# Fitting a nanobody to a peptidyl-prolyl isomerase

The site on this peptidyl-prolyl cis-trans isomerase posed a mixed chemical problem. Oily and aromatic side chains lay among exposed backbone groups, so a binder had to cover nonpolar surface while supplying hydrogen-bond partners for the polar atoms it buried.

Target sequence: MSTVKNGSSVKVHYRGTLNDGTEFDSSYERGETLDFQVGTGQMIPGFDSGVVGMTAGETKTITIEPEMGYGNVNPQAITEVAKTQFPDDFDFAIGATVHGQGPQGPIMAKILAENPDTIQLDFNHPLAGETLTFEVEMVEIS

Starting nanobody: QVQLVESGGGLVQAEGSLRLSCLVSGDISSLDILGWYRQAPGKQREFVARIESNGNPEYADSVRGRFTISKDNSKKTLYLQMGSLQPEDTAVYYCRLFRLRIYWGQGTQVTVSS

Co-folded model of the target and the binder:
Amino acid sequence: MSTVKNGSSVKVHYRGTLNDGTEFDSSYERGETLDFQVGTGQMIPGFDSGVVGMTAGETKTITIEPEMGYGNVNPQAITEVAKTQFPDDFDFAIGATVHGQGPQGPIMAKILAENPDTIQLDFNHPLAGETLTFEVEMVEIS
Amino acid sequence: QVQLVESGGGLVQAEGSLRLSCLVSGDISSLDILGWYRQAPGKQREFVARIESNGNPEYADSVRGRFTISKDNSKKTLYLQMGSLQPEDTAVYYCRLFRLRIYWGQGTQVTVSS
Repeated sequence: MSTVKNGSSVKVHYRGTLNDGTEFDSSYERGETLDFQVGTGQMIPGFDSGVVGMTAGETKTITIEPEMGYGNVNPQAITEVAKTQFPDDFDFAIGATVHGQGPQGPIMAKILAENPDTIQLDFNHPLAGETLTFEVEMVEIS
Repeated sequence: QVQLVESGGGLVQAEGSLRLSCLVSGDISSLDILGWYRQAPGKQREFVARIESNGNPEYADSVRGRFTISKDNSKKTLYLQMGSLQPEDTAVYYCRLFRLRIYWGQGTQVTVSS
């Protein structure tokens, strides 16, 4: 029985979901496996270590906490912006992404809340604060 | 799938400036985090700066106010503008793209003489 060890070359399929069940990434969507050598730093550490001990055909759930993923929410990146900064007919849908131009290039933010005169914008990475759940299918070990 | 090629390193006198570039071969995802790391002789690789696809930059304390990270999505290029350089900034500078698979460039040498 072959099992994944450090140094193994593997081919996997995976599906990544957030706490609310939203799928943020999938190898199935791309139609090809994710191929890497285990224990060499090619993958983020939780994913890399999480496949150790798997056998071909096995499916395993790997969970990565925000600090090892896309980071914790930074409260300093959440800002109130006056509605007068937007076009008169702008739709302030909660959860929608707004685009702009910053000093370091294009910027994006998510609308968190609408107040009478302001909009609360979140400039964090879209996956900040999220636990990443990967369902991993071991396709090949060599 | 993704390759990173750094350029713009070299020898510069203290208080001088350099601009590093990192050309990304392949598609950049809206979830990717691009950044710069450096490794001085005898030290571990350390974080310098990063910029998310949403444009939000972060800096190490040692470079805040002196270095500026930026990107040009149309050119698939990440930049690091380094000002007020000191001998302590001497290192190999690496471009990094963070997603599930982590990508590193081969590095570009920056040498700051006193």

All structures and shifts in binding were computed, and none was checked by measurement. Numbering runs sequentially along each chain, not by an antibody scheme. Every change was made in the binder, and each mutant was built on and compared with the running best.

## The CDR2 and CDR3 contact patches

The first mutant was E52L/N54T, in CDR2. Glu52 had grazed target His125, while Asn54 paired backbone to backbone with target Met108 and hydrogen-bonded to the main chain of Phe123 and Asn124. Introducing the pair was predicted to raise binding, and it became the running best. Leu52 lay against target Asn124 and His125. Thr54 gave up the Asn124 bond, kept the others and added packing against Met108 and Phe123. Extra nonpolar contact probably helped, though this mutant could not separate the two changes.

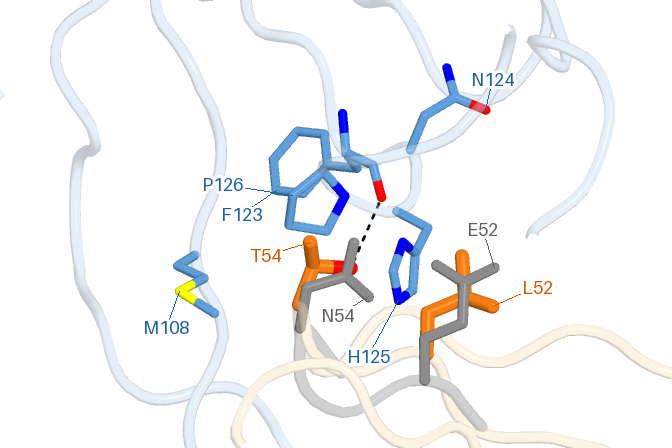
E52L/N54T beside target Met108 and Phe123 to Pro126, with old side chains gray, new ones orange and target residues blue. Only one of the repeated predictions is pictured each time, with dashes for its possible hydrogen bonds; the text goes by what most predictions agree on, which may be fewer bonds.

L100M/R101V altered CDR3. Leu100 had filled a target pocket of Tyr14, Leu34, Ile44, Phe47 and Phe134, and shared a backbone hydrogen bond with Ile44. Arg101 had bonded to the backbone of target Asp35 and rested against Met43. The pair greatly weakened predicted binding and was dropped. No reliable placement emerged. Flexible methionine may have fitted the pocket less well, and valine could not offer arginine's side-chain hydrogen bond.

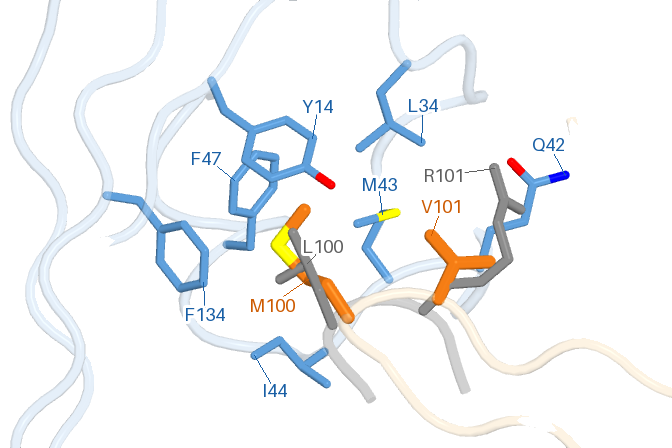
L100M/R101V with target Tyr14, Leu34, Met43, Ile44, Phe47 and Phe134.

N56F replaced a CDR2 asparagine that had leaned on target Phe123. This variant was predicted to bind more tightly than the running best and took its place. Phe56 kept Phe123 and also reached the target's helical Gln76 and Ala77, while binder Glu58 gained a hydrogen bond to target Asn74. The broad ring apparently bridged surfaces that asparagine could not span.

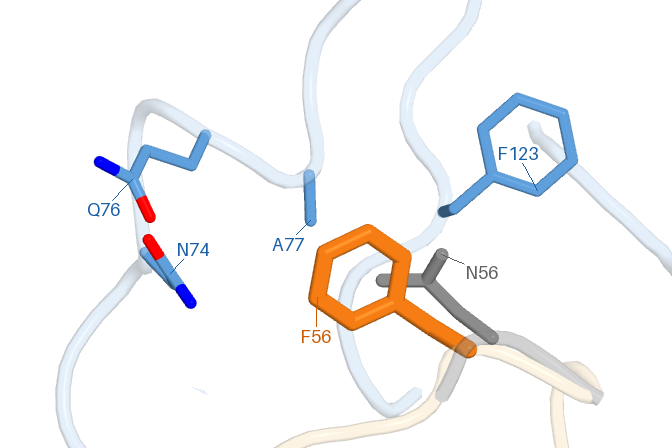
N56F near target Asn74, Gln76, Ala77 and Phe123.

## Around target Tyr70 and Phe123

F98M changed the CDR3 ring that had covered target Ile44, Gly69 and Tyr70. It was expected to leave binding about as it was, and was not kept. Met98 held Ile44 and Tyr70 but not Gly69, and binder Ile33 lost touch with Tyr70. A long nonpolar chain seemed able to do most of the ring's work.

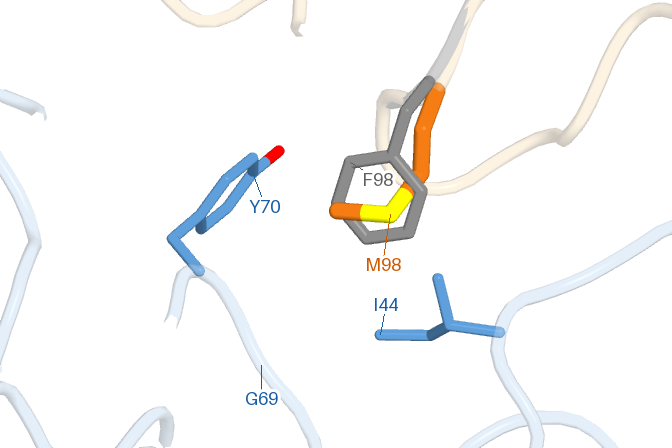
F98M against target Ile44, Gly69 and Tyr70.

In F56L/R99Y, Phe56 had spanned target Gln76, Ala77 and Phe123, and Arg99 in CDR3 had only brushed target Ile44 and Tyr70. The prediction was a far worse binder, so both changes were discarded. Tyr99 packed and hydrogen-bonded with target Asp25 and Tyr70, but Leu56 hardly reached Ala77 and Phe123. Binder Glu58 lost target Asn74, and binder Phe98 lost target Gly69. These losses may have outweighed the tyrosine's new contacts.

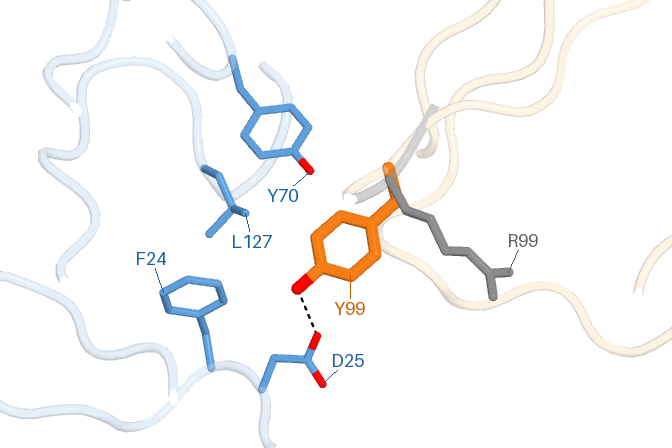
R99Y among target Phe24, Asp25, Tyr70 and Leu127.

S53R/F98I replaced Ser53 in CDR2, which had skimmed target His125 and Pro126, and Phe98, which had covered target Ile44, Gly69 and Tyr70. Predicted affinity decreased, and the running best stood. Arg53 merely grazed target Met108, and Ile98 retained only Ile44. Contacts shifted elsewhere too, with binder Leu31 trading target Pro126 for Tyr70 and binder Ile33 losing Tyr70. Isoleucine perhaps lacked methionine's reach, although the arginine could also have contributed.

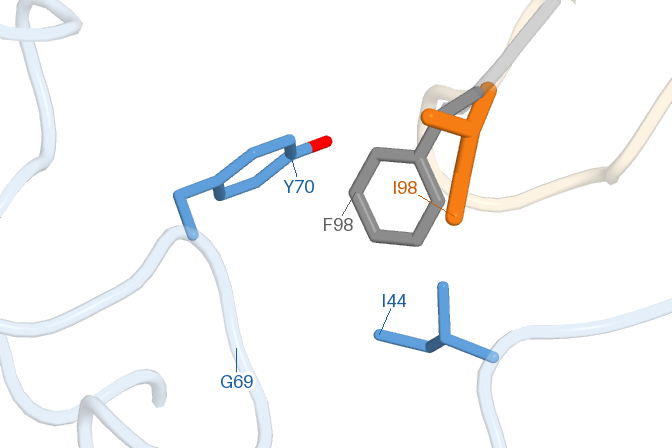
F98I beside target Ile44, Gly69 and Tyr70.

## The edge near target Pro126

S30Y/P57T changed a CDR1 and a CDR2 residue, neither of which had touched the target consistently. Introducing them was predicted to raise binding, and both were carried forward. Tyr30 settled against target Pro126, and Asn73 in the binder's framework gained contact with target Pro106. Thr57 still made no lasting contact. Aromatic rings often stack well on proline, but an indirect effect of removing binder Pro57 was also possible.

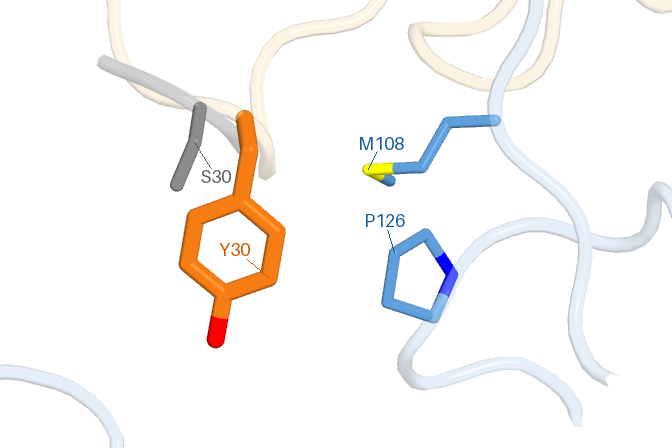
S30Y near target Met108 and Pro126.

## The hydrophobic pocket and the target's Met108 strand

R99I/I102T returned to CDR3. Arg99 had lightly touched target Ile44 and Tyr70, while Ile102 had nestled against target Met43 and Ile44 and paired its backbone with Gln42. The changes sharply weakened predicted binding and were dropped. The complex could not be modelled with confidence. Smaller, more polar threonine may have covered that oily patch poorly, though losing Arg99 could also have mattered.

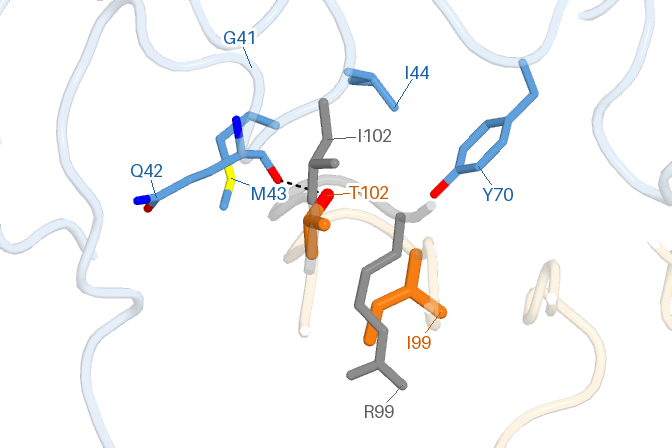
R99I/I102T with target Gly41 to Ile44 and Tyr70.

G55Y/L100Q replaced Gly55 in CDR2, which had just grazed target Pro106 and Ile107, and the pocket-filling Leu100. This variant was predicted to bind far less tightly than the running best and was set aside. Again, no dependable arrangement was found. Burying a polar amide in a hydrophobic pocket was probably costly, and tyrosine may have crowded the space around position 55.

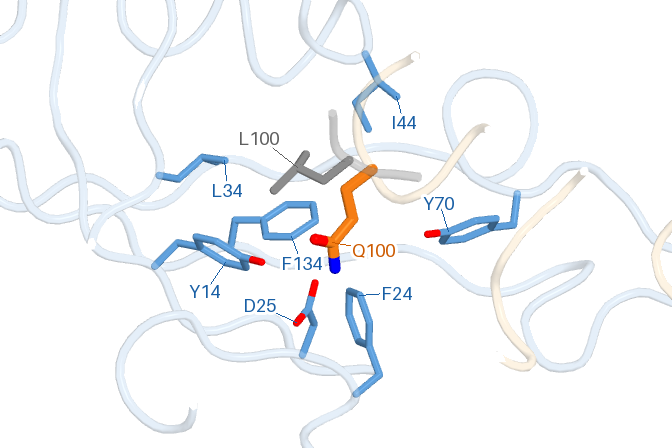
L100Q, laid onto the earlier design's pose, among target Tyr14, Phe24, Asp25, Leu34, Ile44, Tyr70 and Phe134.

In S53Y/F56M, Ser53 had made glancing contact with target Pro106, Met108 and Pro126, and Phe56 had bridged target Gln76, Ala77 and Phe123. The pair was expected to weaken binding greatly and was not adopted. Tyr53 met Met108, but Met56 held only Ala77. Like leucine, methionine seemed unable to replace the ring's broad face, although neither was tried alone.

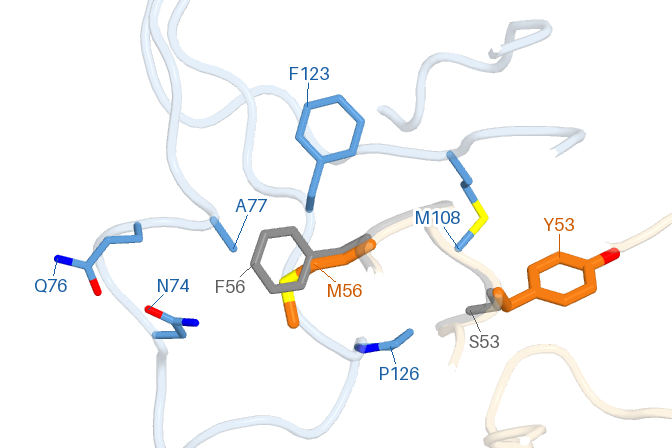
S53Y/F56M near target Asn74, Gln76, Ala77, Met108, Phe123 and Pro126.

T54Q/G55S changed neighbors in CDR2. Thr54 had packed and hydrogen-bonded with target Met108 and Phe123, and Gly55 had sat lightly by target Pro106 and Ile107. The computed result was a far worse binder, which was discarded. Gln54 still touched Met108 but lost threonine's hydrogen bonds. Binder Ser55 and Ser53 picked up target Phe123, while binder Phe56 lost it and binder Leu52 lost target His125. The backbone bond between framework Lys71 and target Gln104 also disappeared, suggesting that the loop and its surroundings had shifted.

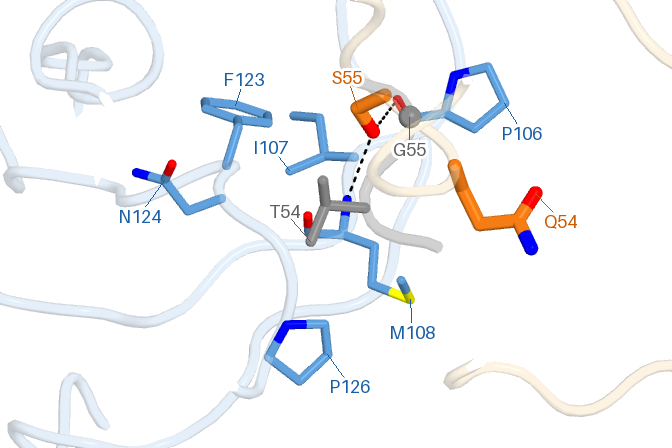
T54Q/G55S beside target Pro106 to Met108, Phe123, Asn124 and Pro126.

## Along the target's Phe123 to Leu127 loop

Y30R replaced the tyrosine resting on target Pro126. Predicted affinity was roughly maintained, and Tyr30 stayed. Arg30 only skimmed target His125 and Pro126, so close ring stacking there appeared dispensable.

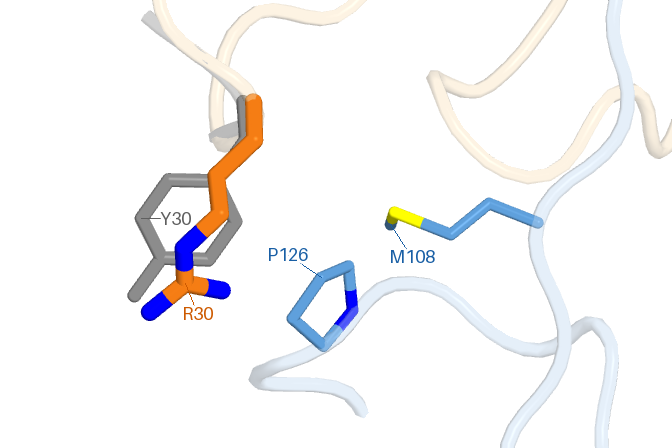
Y30R near target Met108 and Pro126.

L31D/F98L altered CDR1 and CDR3 together. Leu31 had lain along target His125, Pro126 and Leu127, with a backbone hydrogen bond to His125, and Phe98 had covered target Ile44, Gly69 and Tyr70. Introducing the pair was predicted to lower binding greatly, and it was dropped. Asp31 kept the hydrogen bond but none of the packing, and Leu98 scarcely met Ile44. Binder Leu100 gained a backbone bond to target Tyr70, which apparently could not offset the lost nonpolar contact.

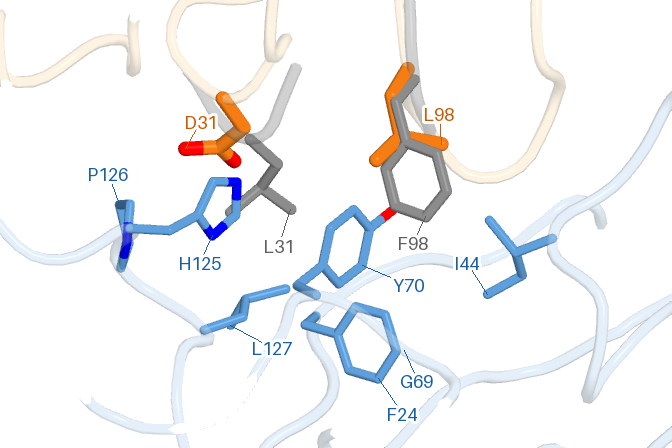
L31D/F98L with target Phe24, Ile44, Gly69, Tyr70 and His125 to Leu127.

T54N restored the starting residue where threonine had packed and hydrogen-bonded with target Met108 and Phe123. The reversal weakened predicted binding, so Thr54 was retained. Asn54 kept the hydrogen bonds and the Met108 contact but no longer packed against Phe123. Binder Phe56 lost target Gln76, and framework Ser70 and Lys71 released target Gln104, which binder Thr68 touched instead. This single change supported a benefit from threonine itself, plausibly through its methyl group and compact, branched shape.

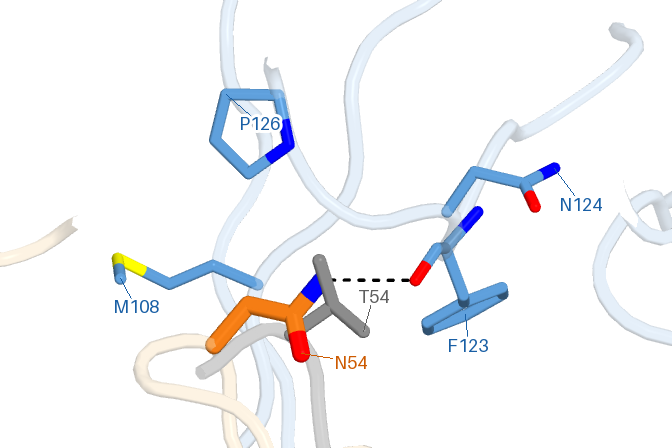
T54N beside target Met108, Phe123, Asn124 and Pro126.

Y30L exchanged the ring on target Pro126 for an aliphatic side chain. This variant was predicted to bind about as tightly as the running best and was not kept. Leu30 contacted target Met108 instead, and binder Leu31 gained target Phe24. With arginine also tolerated, position 30 seemed undemanding, and the contacts left the earlier gain from S30Y/P57T unexplained.

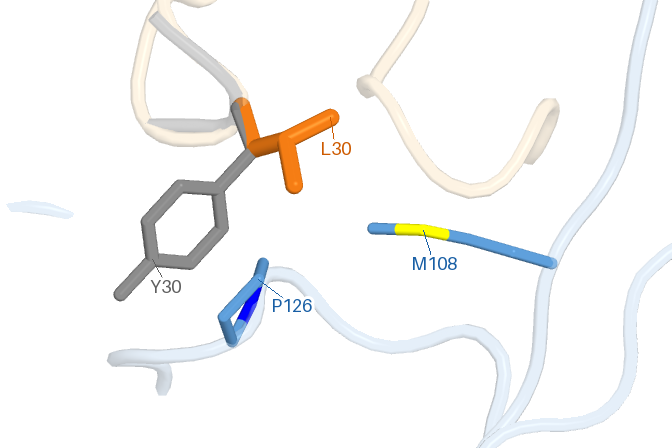
Y30L near target Met108 and Pro126.

## What the target wants from a binder

The best design overall carried S30Y/E52L/N54T/N56F/P57T. It was predicted to bind far better than the starting nanobody, with a confidently modelled interface.

Final nanobody: QVQLVESGGGLVQAEGSLRLSCLVSGDISYLDILGWYRQAPGKQREFVARILSTGFTEYADSVRGRFTISKDNSKKTLYLQMGSLQPEDTAVYYCRLFRLRIYWGQGTQVTVSS

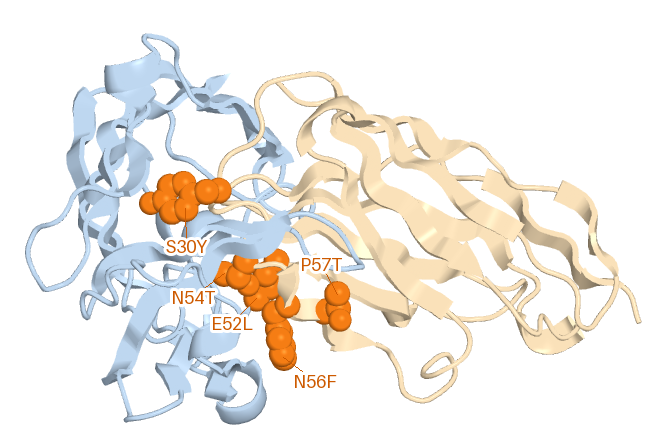
The whole final complex, with the target pale blue, the binder pale orange and side chains that differ from the start as orange spheres.

In CDR3, the predictions favored keeping Leu100 in the target's hydrophobic pocket, Arg101 reaching the backbone of target Asp35, and Ile102 against target Met43 and Ile44. These residues were changed only in double mutants, so their individual importance remained uncertain. Position 98 suited phenylalanine or methionine, both able to reach target Tyr70.

In CDR2, the clearest predicted preferences were threonine at 54, packing and hydrogen-bonding with target Met108 and Phe123, and phenylalanine at 56, bridging Phe123 and the nearby helix. Leucine at 52 and 31 covered the target's His125 loop, while position 30 accepted varied chemistry.

The predictions argued against polar replacements at binder positions 31, 100 and 102, leucine or isoleucine at 98, losing the ring at 56, and enlarging Ser53 or Gly55, though all of these came paired with other changes. Overall, they favored adding nonpolar contact through CDR2 while preserving its backbone hydrogen bonds and the fit of CDR3.